Designing a Minibinder Against a DUF4274 Protein

How does a helical protein grip a surface where greasy side chains lie among exposed backbone groups and polar residues? It must cover the nonpolar parts without stripping water from polar groups that then find no partner. That is the problem posed by this site on our target, the DUF4274 domain-containing protein of Fulvitalea axinellae.

Target sequence: MEFPIAIANNQYCDKGTALTLFWLAGGLSVFTGENKRNEHNGEWFDFCETLIDRLTKNVYPEGPVDFDPPINKVTAYKYRKAGIPATLYEKVEGKKS

Starting binder, 90 residues: MSLEYELEFRERVFDKLVRARNPEVLLEIILIGMDAAIERVEERLEEEEEEGDEEAVRELRRLLRRAKRFRERVAEEIERAERRRRRRRR

Backbone model:
Amino acid sequence: MEFPIAIANNQYCDKGTALTLFWLAGGLSVFTGENKRNEHNGEWFDFCETLIDRLTKNVYPEGPVDFDPPINKVTAYKYRKAGIPATLYEKVEGKKS
Amino acid sequence: MSLEYELEFRERVFDKLVRARNPEVLLEIILIGMDAAIERVEERLEEEEEEGDEEAVRELRRLLRRAKRFRERVAEEIERAERRRRRRRR
């Protein structure tokens, strides 16, 4: 399997890593319906849906990886009004040891 | 309009990955994500051309060119990373 689901399933995958993977893949477009599943993109689409489900259920633990959402406050407000769960674009500060 | 934010984020991560030891999985995610993003821009461009919004069309064409150039850089880096991995195994 060349898709990164192995990273997302790893017991050490933290919330910052999961959000990073989600945004690199462009998974928000799956949530909004801007991209649809088809016969060519099923692995990508299913990966994004898996991350949406896990992020919105707060499955991933806090860990060392930072995530700084690449959006400003105006855009975050628009996402909230559109019903996009905040867990898909929240800032994560990594734990420091 | 999340496309610009996604592209900027992907570009920042890409810049770090070109120095990374094992970047291939993340590069593949970026590549596949760029394919989906380009599809969205192309669909949006068709819509704005129908609407006759010339400013939006111009902005989307600029974004599409930027996205396609970046996708090529990602694809090239995947090939370079694969060559480095093969040499290390020998």

Every structure and outcome here is a computed prediction, and none is confirmed by experiment.

At the start, the binder's first helix lays Y5, E6, F9, R10 and V13 across a patch that includes target W23, L24 and P70. Its second helix runs from target P4 past W44 to E34 and N35. We compare each design with the baseline, meaning the best design so far.

Q: Does the F9M, R10V, V13I design show enhanced predicted affinity over the starting baseline?

A: No, greatly diminished. These first-helix swaps remove the ring lying against target W23, F67 and P70, along with the arginine's hydrogen bond to the target L24 backbone. The binder adopts a different pose, with its M9 near target P4 and L21, V10 by F3 and I7, and I13 by T17 and T20. No single swap can be blamed.

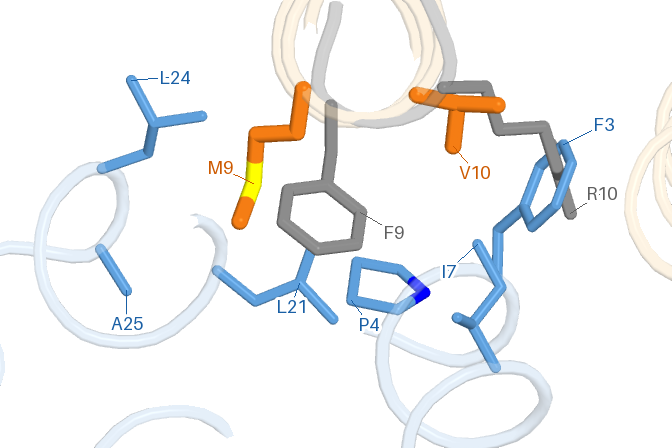
F9M and R10V near target F3, P4, I7 and L24, with the old binder laid onto the new pose, old side chains gray, new ones orange and target residues blue. Dashes in these pictures mark polar contacts in a single prediction; the description keeps to bonds found in a majority of the models.

Q: How is modelled binding affected by F9M, E39R and R40I?

A: Positively. The flexible methionine keeps target T20, W23, L24 and P70, giving up F67. On the second helix, I40 rests against target E34 without the arginine's hydrogen bonds to S29 and N35, while binder position 39 still only grazes N35. Elsewhere, binder S2 gains a hydrogen bond to target Y79, and binder R10 to the target W23 backbone. All three swaps enter the baseline.

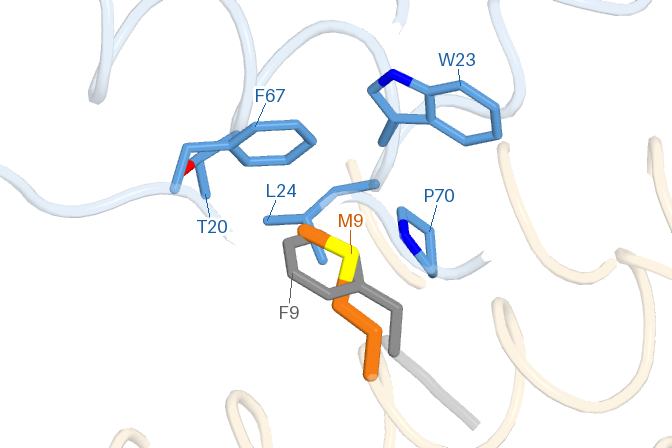
F9M among target T20, W23, L24, F67 and P70.

Q: Does the S2L, I30M design retain less predicted affinity than the baseline?

A: Yes, it retains less. Leucine at the start of the first helix reaches target W23 and L28 but has no hydroxyl to offer Y79. On the second helix, methionine only brushes target L24, where isoleucine sits firmly. Either loss could matter.

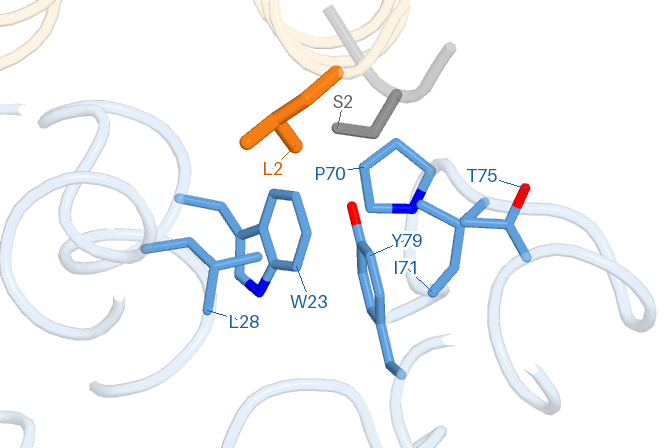
S2L with target W23, L28, P70 and Y79.

Q: Gain, loss or no change in expected binding from L17V and E28K?

A: No real change. Binder position 17, in the first helix, has no lasting target contact either way, and reversing the charge at second-helix position 28 costs only a faint touch on target M1. Neither swap is kept.

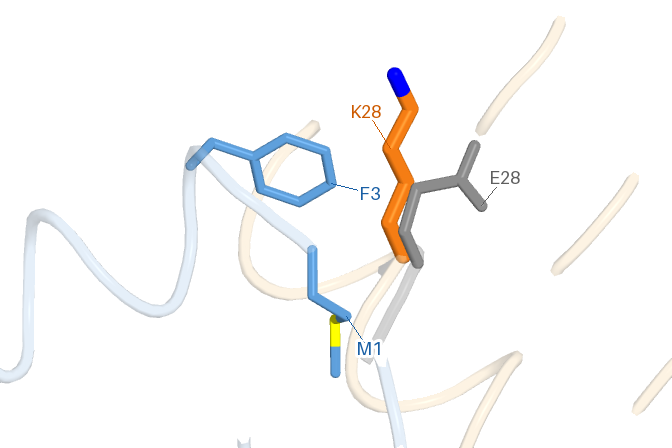
E28K with target M1 and F3.

Q: How should the E6Q, M9Y design rank against the baseline in predicted binding?

A: Below it. The tyrosine hydrogen-bonds to target T20 and reaches F67, and the glutamine bonds to target S29 and the backbone of G27 and L28. But binder S2 leaves target Y79 for S29 and E34, and binder R10 loses the target W23 backbone. New hydrogen bonds apparently need not repay the ones they displace.

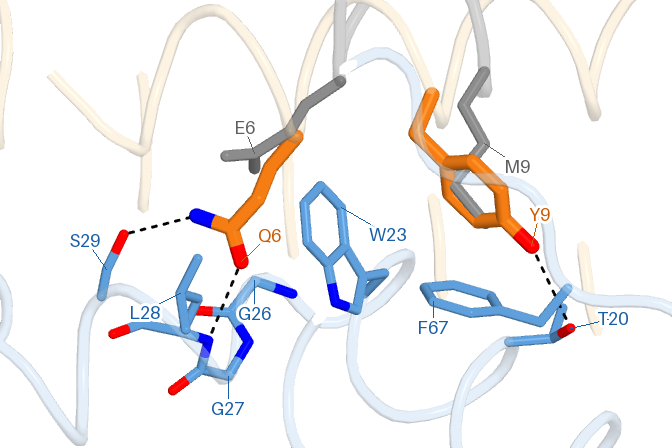
M9Y and E6Q with target T20, W23, G27, L28, S29 and F67.

Q: Does the M9F, I40R design show enhanced computed affinity over the baseline?

A: No, sharply diminished. The restored phenylalanine regains target F67, and the arginine forms a salt bridge with target E34, yet the hydrogen bonds to target Y79 and the W23 backbone disappear. This is the starting binder plus E39R, so we can infer that the earlier gain needs M9, I40 or both.

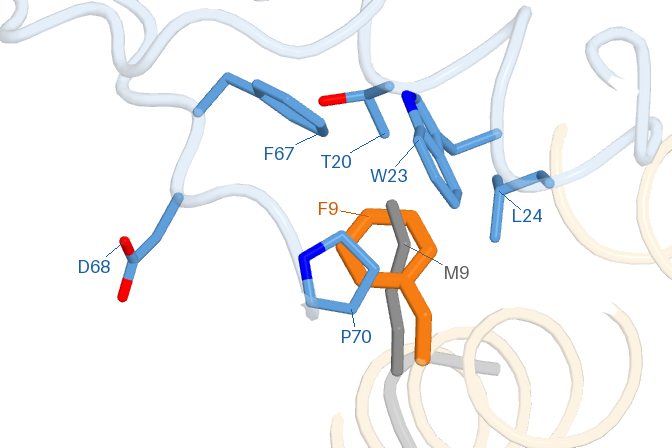
M9F among target T20, W23, L24, F67 and P70.

Q: How is predicted binding affected by S2I, Y5T and M9Y?

A: It isn't, really. Isoleucine trades the hydrogen bond to target Y79 for nonpolar contact with L28, T32 and Y79. Threonine meets target W23 in place of the P70 loop, while the new tyrosine lies along that loop and bonds to target T20. Gains and losses may cancel, and the baseline stands.

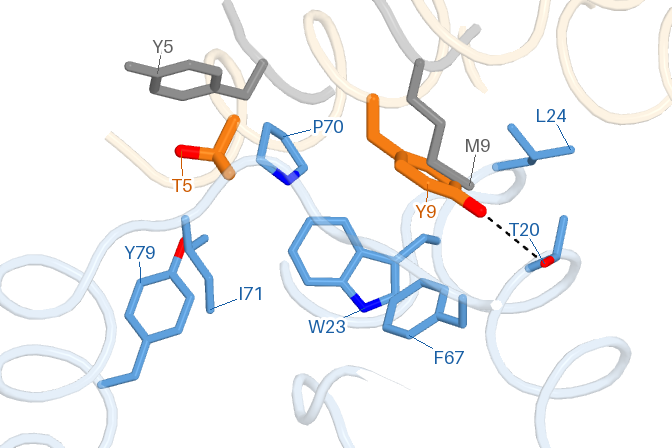
M9Y and Y5T with target T20, W23, F67, P70 and Y79.

Q: Does the V13L, E43F design retain less modelled affinity than the baseline?

A: Yes, far less. In the baseline, binder V13 leans on target L24, and second-helix E43 just reaches target E34. Leucine might crowd the first spot, or phenylalanine might suit the polar edge poorly, but the binder cannot be placed reliably enough to tell.

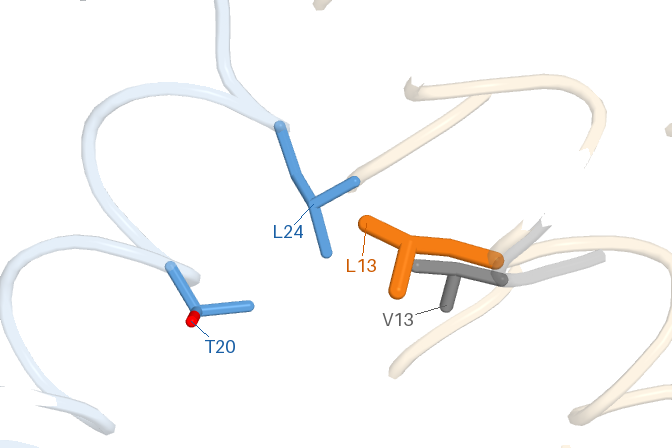
V13L near target T20 and L24, with the variant laid onto the earlier design's pose.

Q: Gain, loss or no change in predicted binding from Y5A and V13A?

A: Essentially no change. Binder A5 keeps target P70 but gives up I71 and N72, and binder A13 scarcely reaches target L24. Bulk at these two positions seems dispensable, at least when trimmed together. The baseline stays.

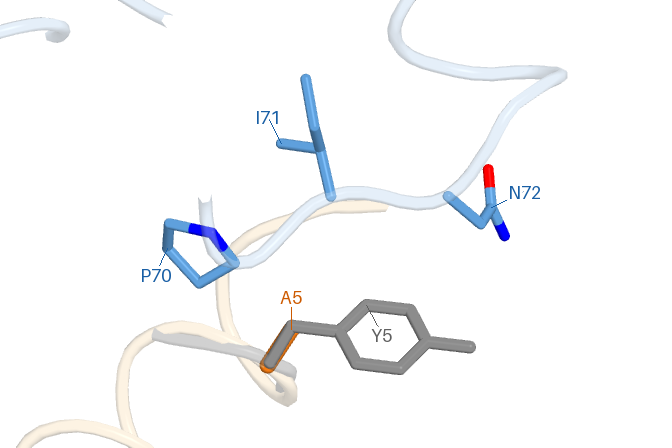
Y5A beside target P70, I71 and N72.

Q: Where should the Y5H, F70L design rank against the baseline in expected binding?

A: Far below it. Histidine keeps target P70 and N72 and loses I71, while binder position 70, in the third helix, has no stable contact before or after. The contacts do not explain so large a drop.

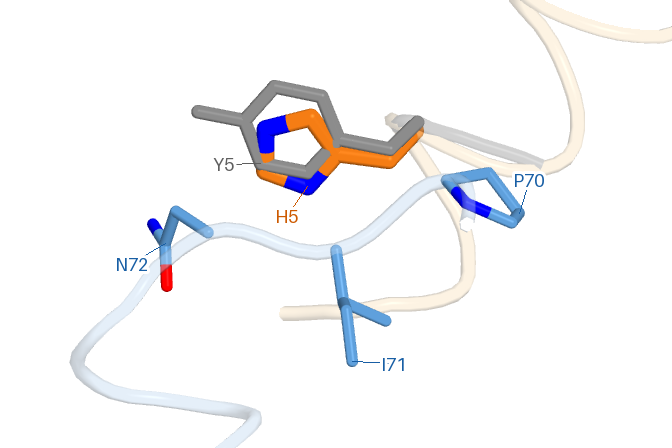
Y5H beside target P70, I71 and N72.

Q: Do L26R and E28R enhance predicted affinity over the baseline?

A: No, they greatly diminish it. In the baseline these second-helix positions only skim target L21 and M1, and the variant has no trustworthy pose. Since lysine is tolerated at binder position 28, the likelier suspect is R26, which would bring a charge near the greasy target L21.

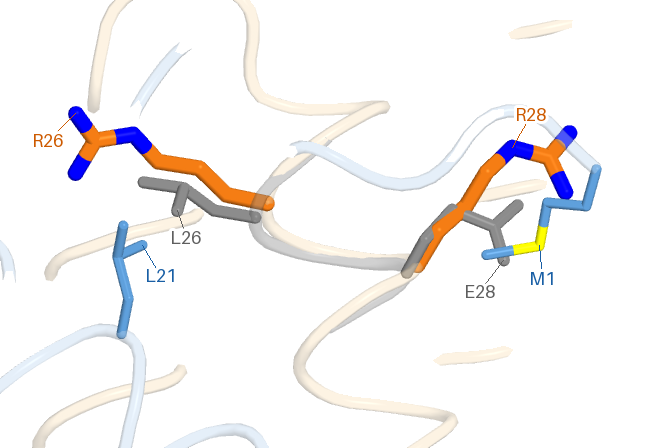
L26R and E28R near target M1 and L21, with the variant laid onto the earlier design's pose.

Q: How is computed binding affected by E6Q, I29T and I30M?

A: Negatively. Glutamine keeps glutamate's neighbors, target W23 and P70. Threonine still meets target P4, L24 and A25 and adds L21, but its hydroxyl may be costly in such nonpolar surroundings. Methionine again loosens the contact with target L24, another plausible cost.

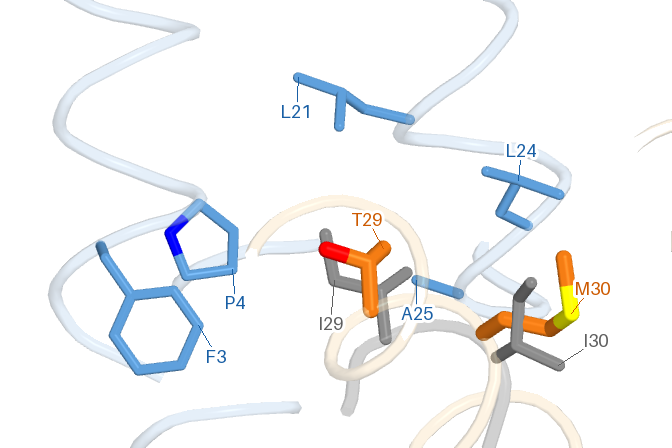
I29T and I30M with target F3, P4, L21, L24 and A25.

Q: Does the M1S, Y5L design retain less predicted affinity than the baseline?

A: Yes, it retains less. The pose shifts: the binder's first residue brushes target E34 instead of T75, and leucine touches target P70 and Y79, leaving I71 and N72. Binder E6 slips off target W23, and binder M9 off target T20 and L24, which may account for the decline.

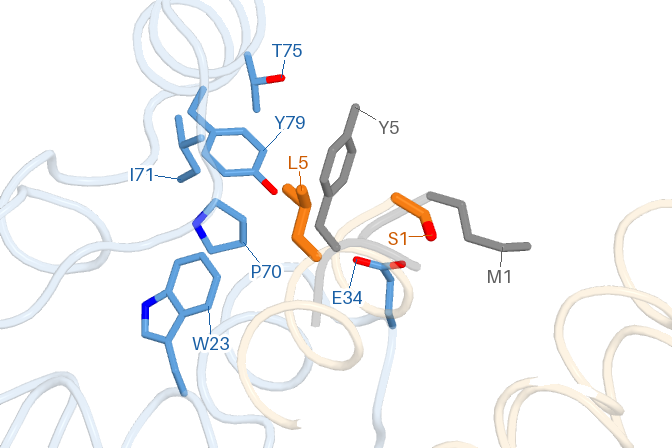
Y5L and M1S with target W23, E34, P70, T75 and Y79, with the old binder laid onto the new pose.

Q: Gain, loss or no change in modelled binding from M9Q, L26I and A36G?

A: A large loss, with no dependable pose to inspect. Glutamine would put a polar amide against target W23, L24 and P70. Glycine removes the methyl group resting on target W44 and may loosen the second helix, while L26I alters only a marginal contact with target L21. Their effects cannot be separated.

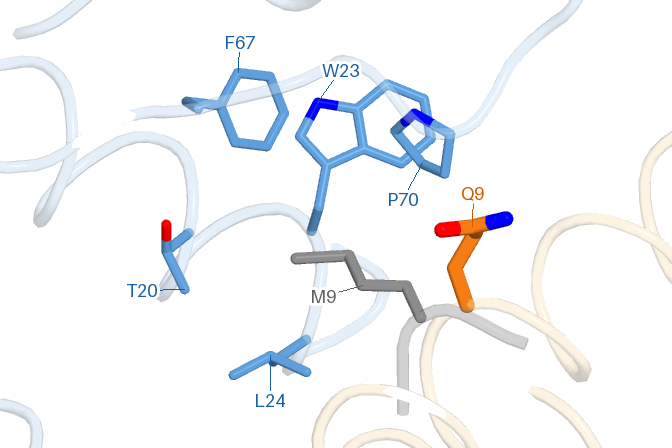
M9Q with target T20, W23, L24, F67 and P70.

Q: How should the M1R, E43K design rank against the baseline in predicted binding?

A: Far below it. Binder M1 and E43 lightly touch target T75 and E34, respectively, and their replacements find no lasting partner. Both swaps make the binder more positive, but the contacts leave the size of the loss unexplained.

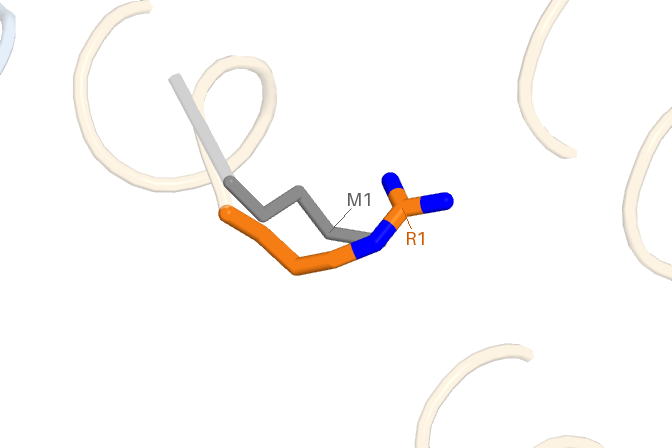
M1R, with no target residue close enough to draw.

Q: Does the Y5T, I32H design show enhanced predicted affinity over the baseline?

A: Yes, enhanced. Threonine gives up target I71 and N72 but stays against P70 and hydrogen-bonds to its backbone, as a short hydroxyl side chain can at an exposed loop. On the second helix, histidine leaves target M1 and keeps F3 and W44, whose aromatic rings may suit its own. The swaps share the credit, and both join the baseline.

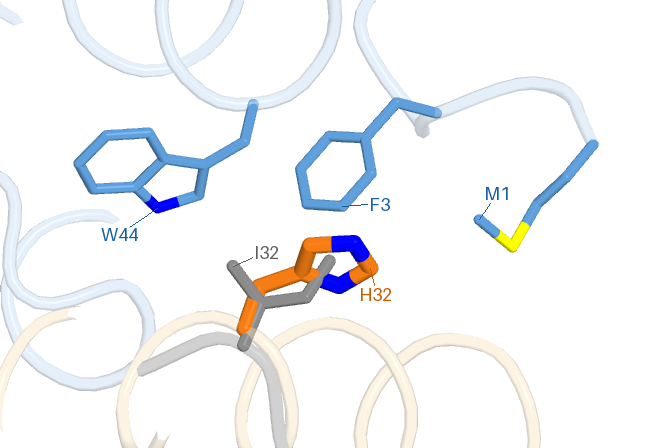
I32H with target M1, F3 and W44.

Q: How is expected binding affected by E6Q and M9Y on this new baseline?

A: Very negatively. Glutamine stays against target W23, but tyrosine loses methionine's contact with target T20, and binder T5 no longer bonds to the target P70 backbone. Perhaps the rigid ring disturbs how the first helix sits.

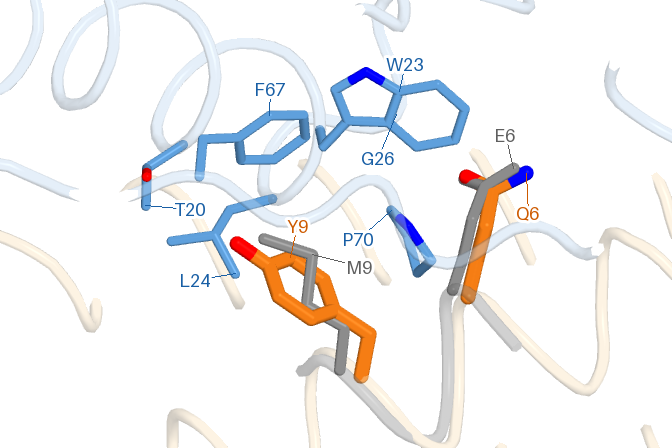
M9Y and E6Q with target T20, W23, L24 and P70.

Q: Does the E6Q, I29V design retain less computed affinity than the baseline?

A: Yes, it retains less. Valine, one carbon smaller, keeps target P4, L24 and A25 but no longer reaches F3. Glutamine adds contact with target P70, while binder T5 again loses its hydrogen bond there. Either swap could be responsible.

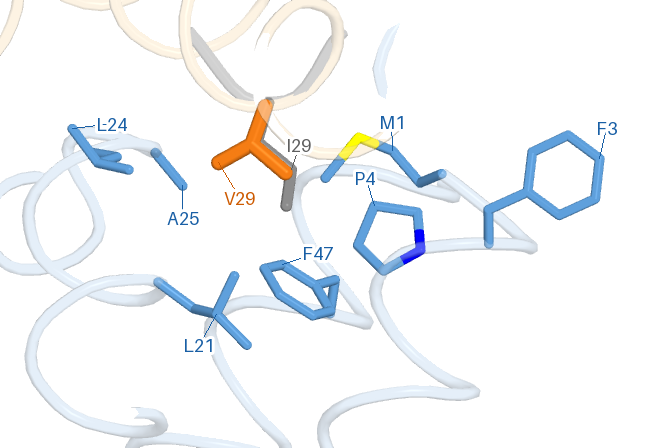
I29V with target F3, P4, L24 and A25.

The best design overall is therefore the one carrying Y5T, F9M, I32H, E39R and R40I. It is predicted to bind better than the start, with a confidently modelled interface.

Final sequence: MSLETELEMRERVFDKLVRARNPEVLLEIILHGMDAAIRIVEERLEEEEEEGDEEAVRELRRLLRRAKRFRERVAEEIERAERRRRRRRR

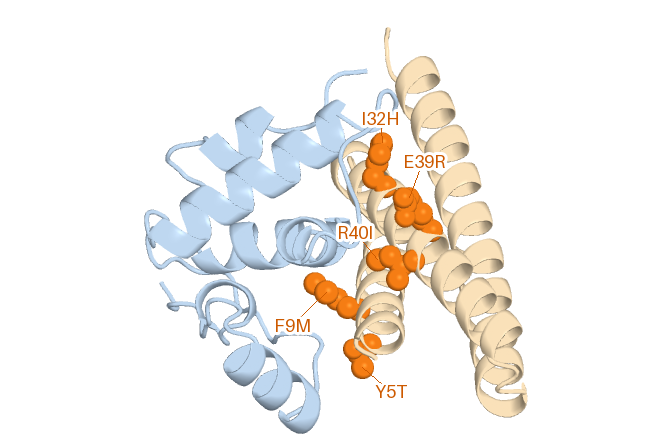
The whole final complex, with the target pale blue, the binder pale orange and the side chains that differ from the start as orange spheres.

What, then, does this target want? The predictions favor nonpolar cover over target W23 and L24 and their neighbors, supplied by a flexible methionine at binder position 9 and isoleucines at 29 and 30. They favor binder H32 against target F3 and W44, small A36 beside that tryptophan, and I40, together with M9, over the original arginine and phenylalanine. Around this center they favor well-placed hydrogen bonds: binder S2 to target Y79, binder T5 to the target P70 backbone, and binder R10 to the backbone of target W23 and L24.

The predictions generally disfavor designs with an aromatic or polar residue at binder position 9, a smaller or polar one at 29, methionine at 30, or glutamine at 6, although each is seen only alongside other swaps. They also caution against treating lightly contacting positions such as 1, 26 and 43 as free to change, or assuming that extra contacts mean stronger predicted binding.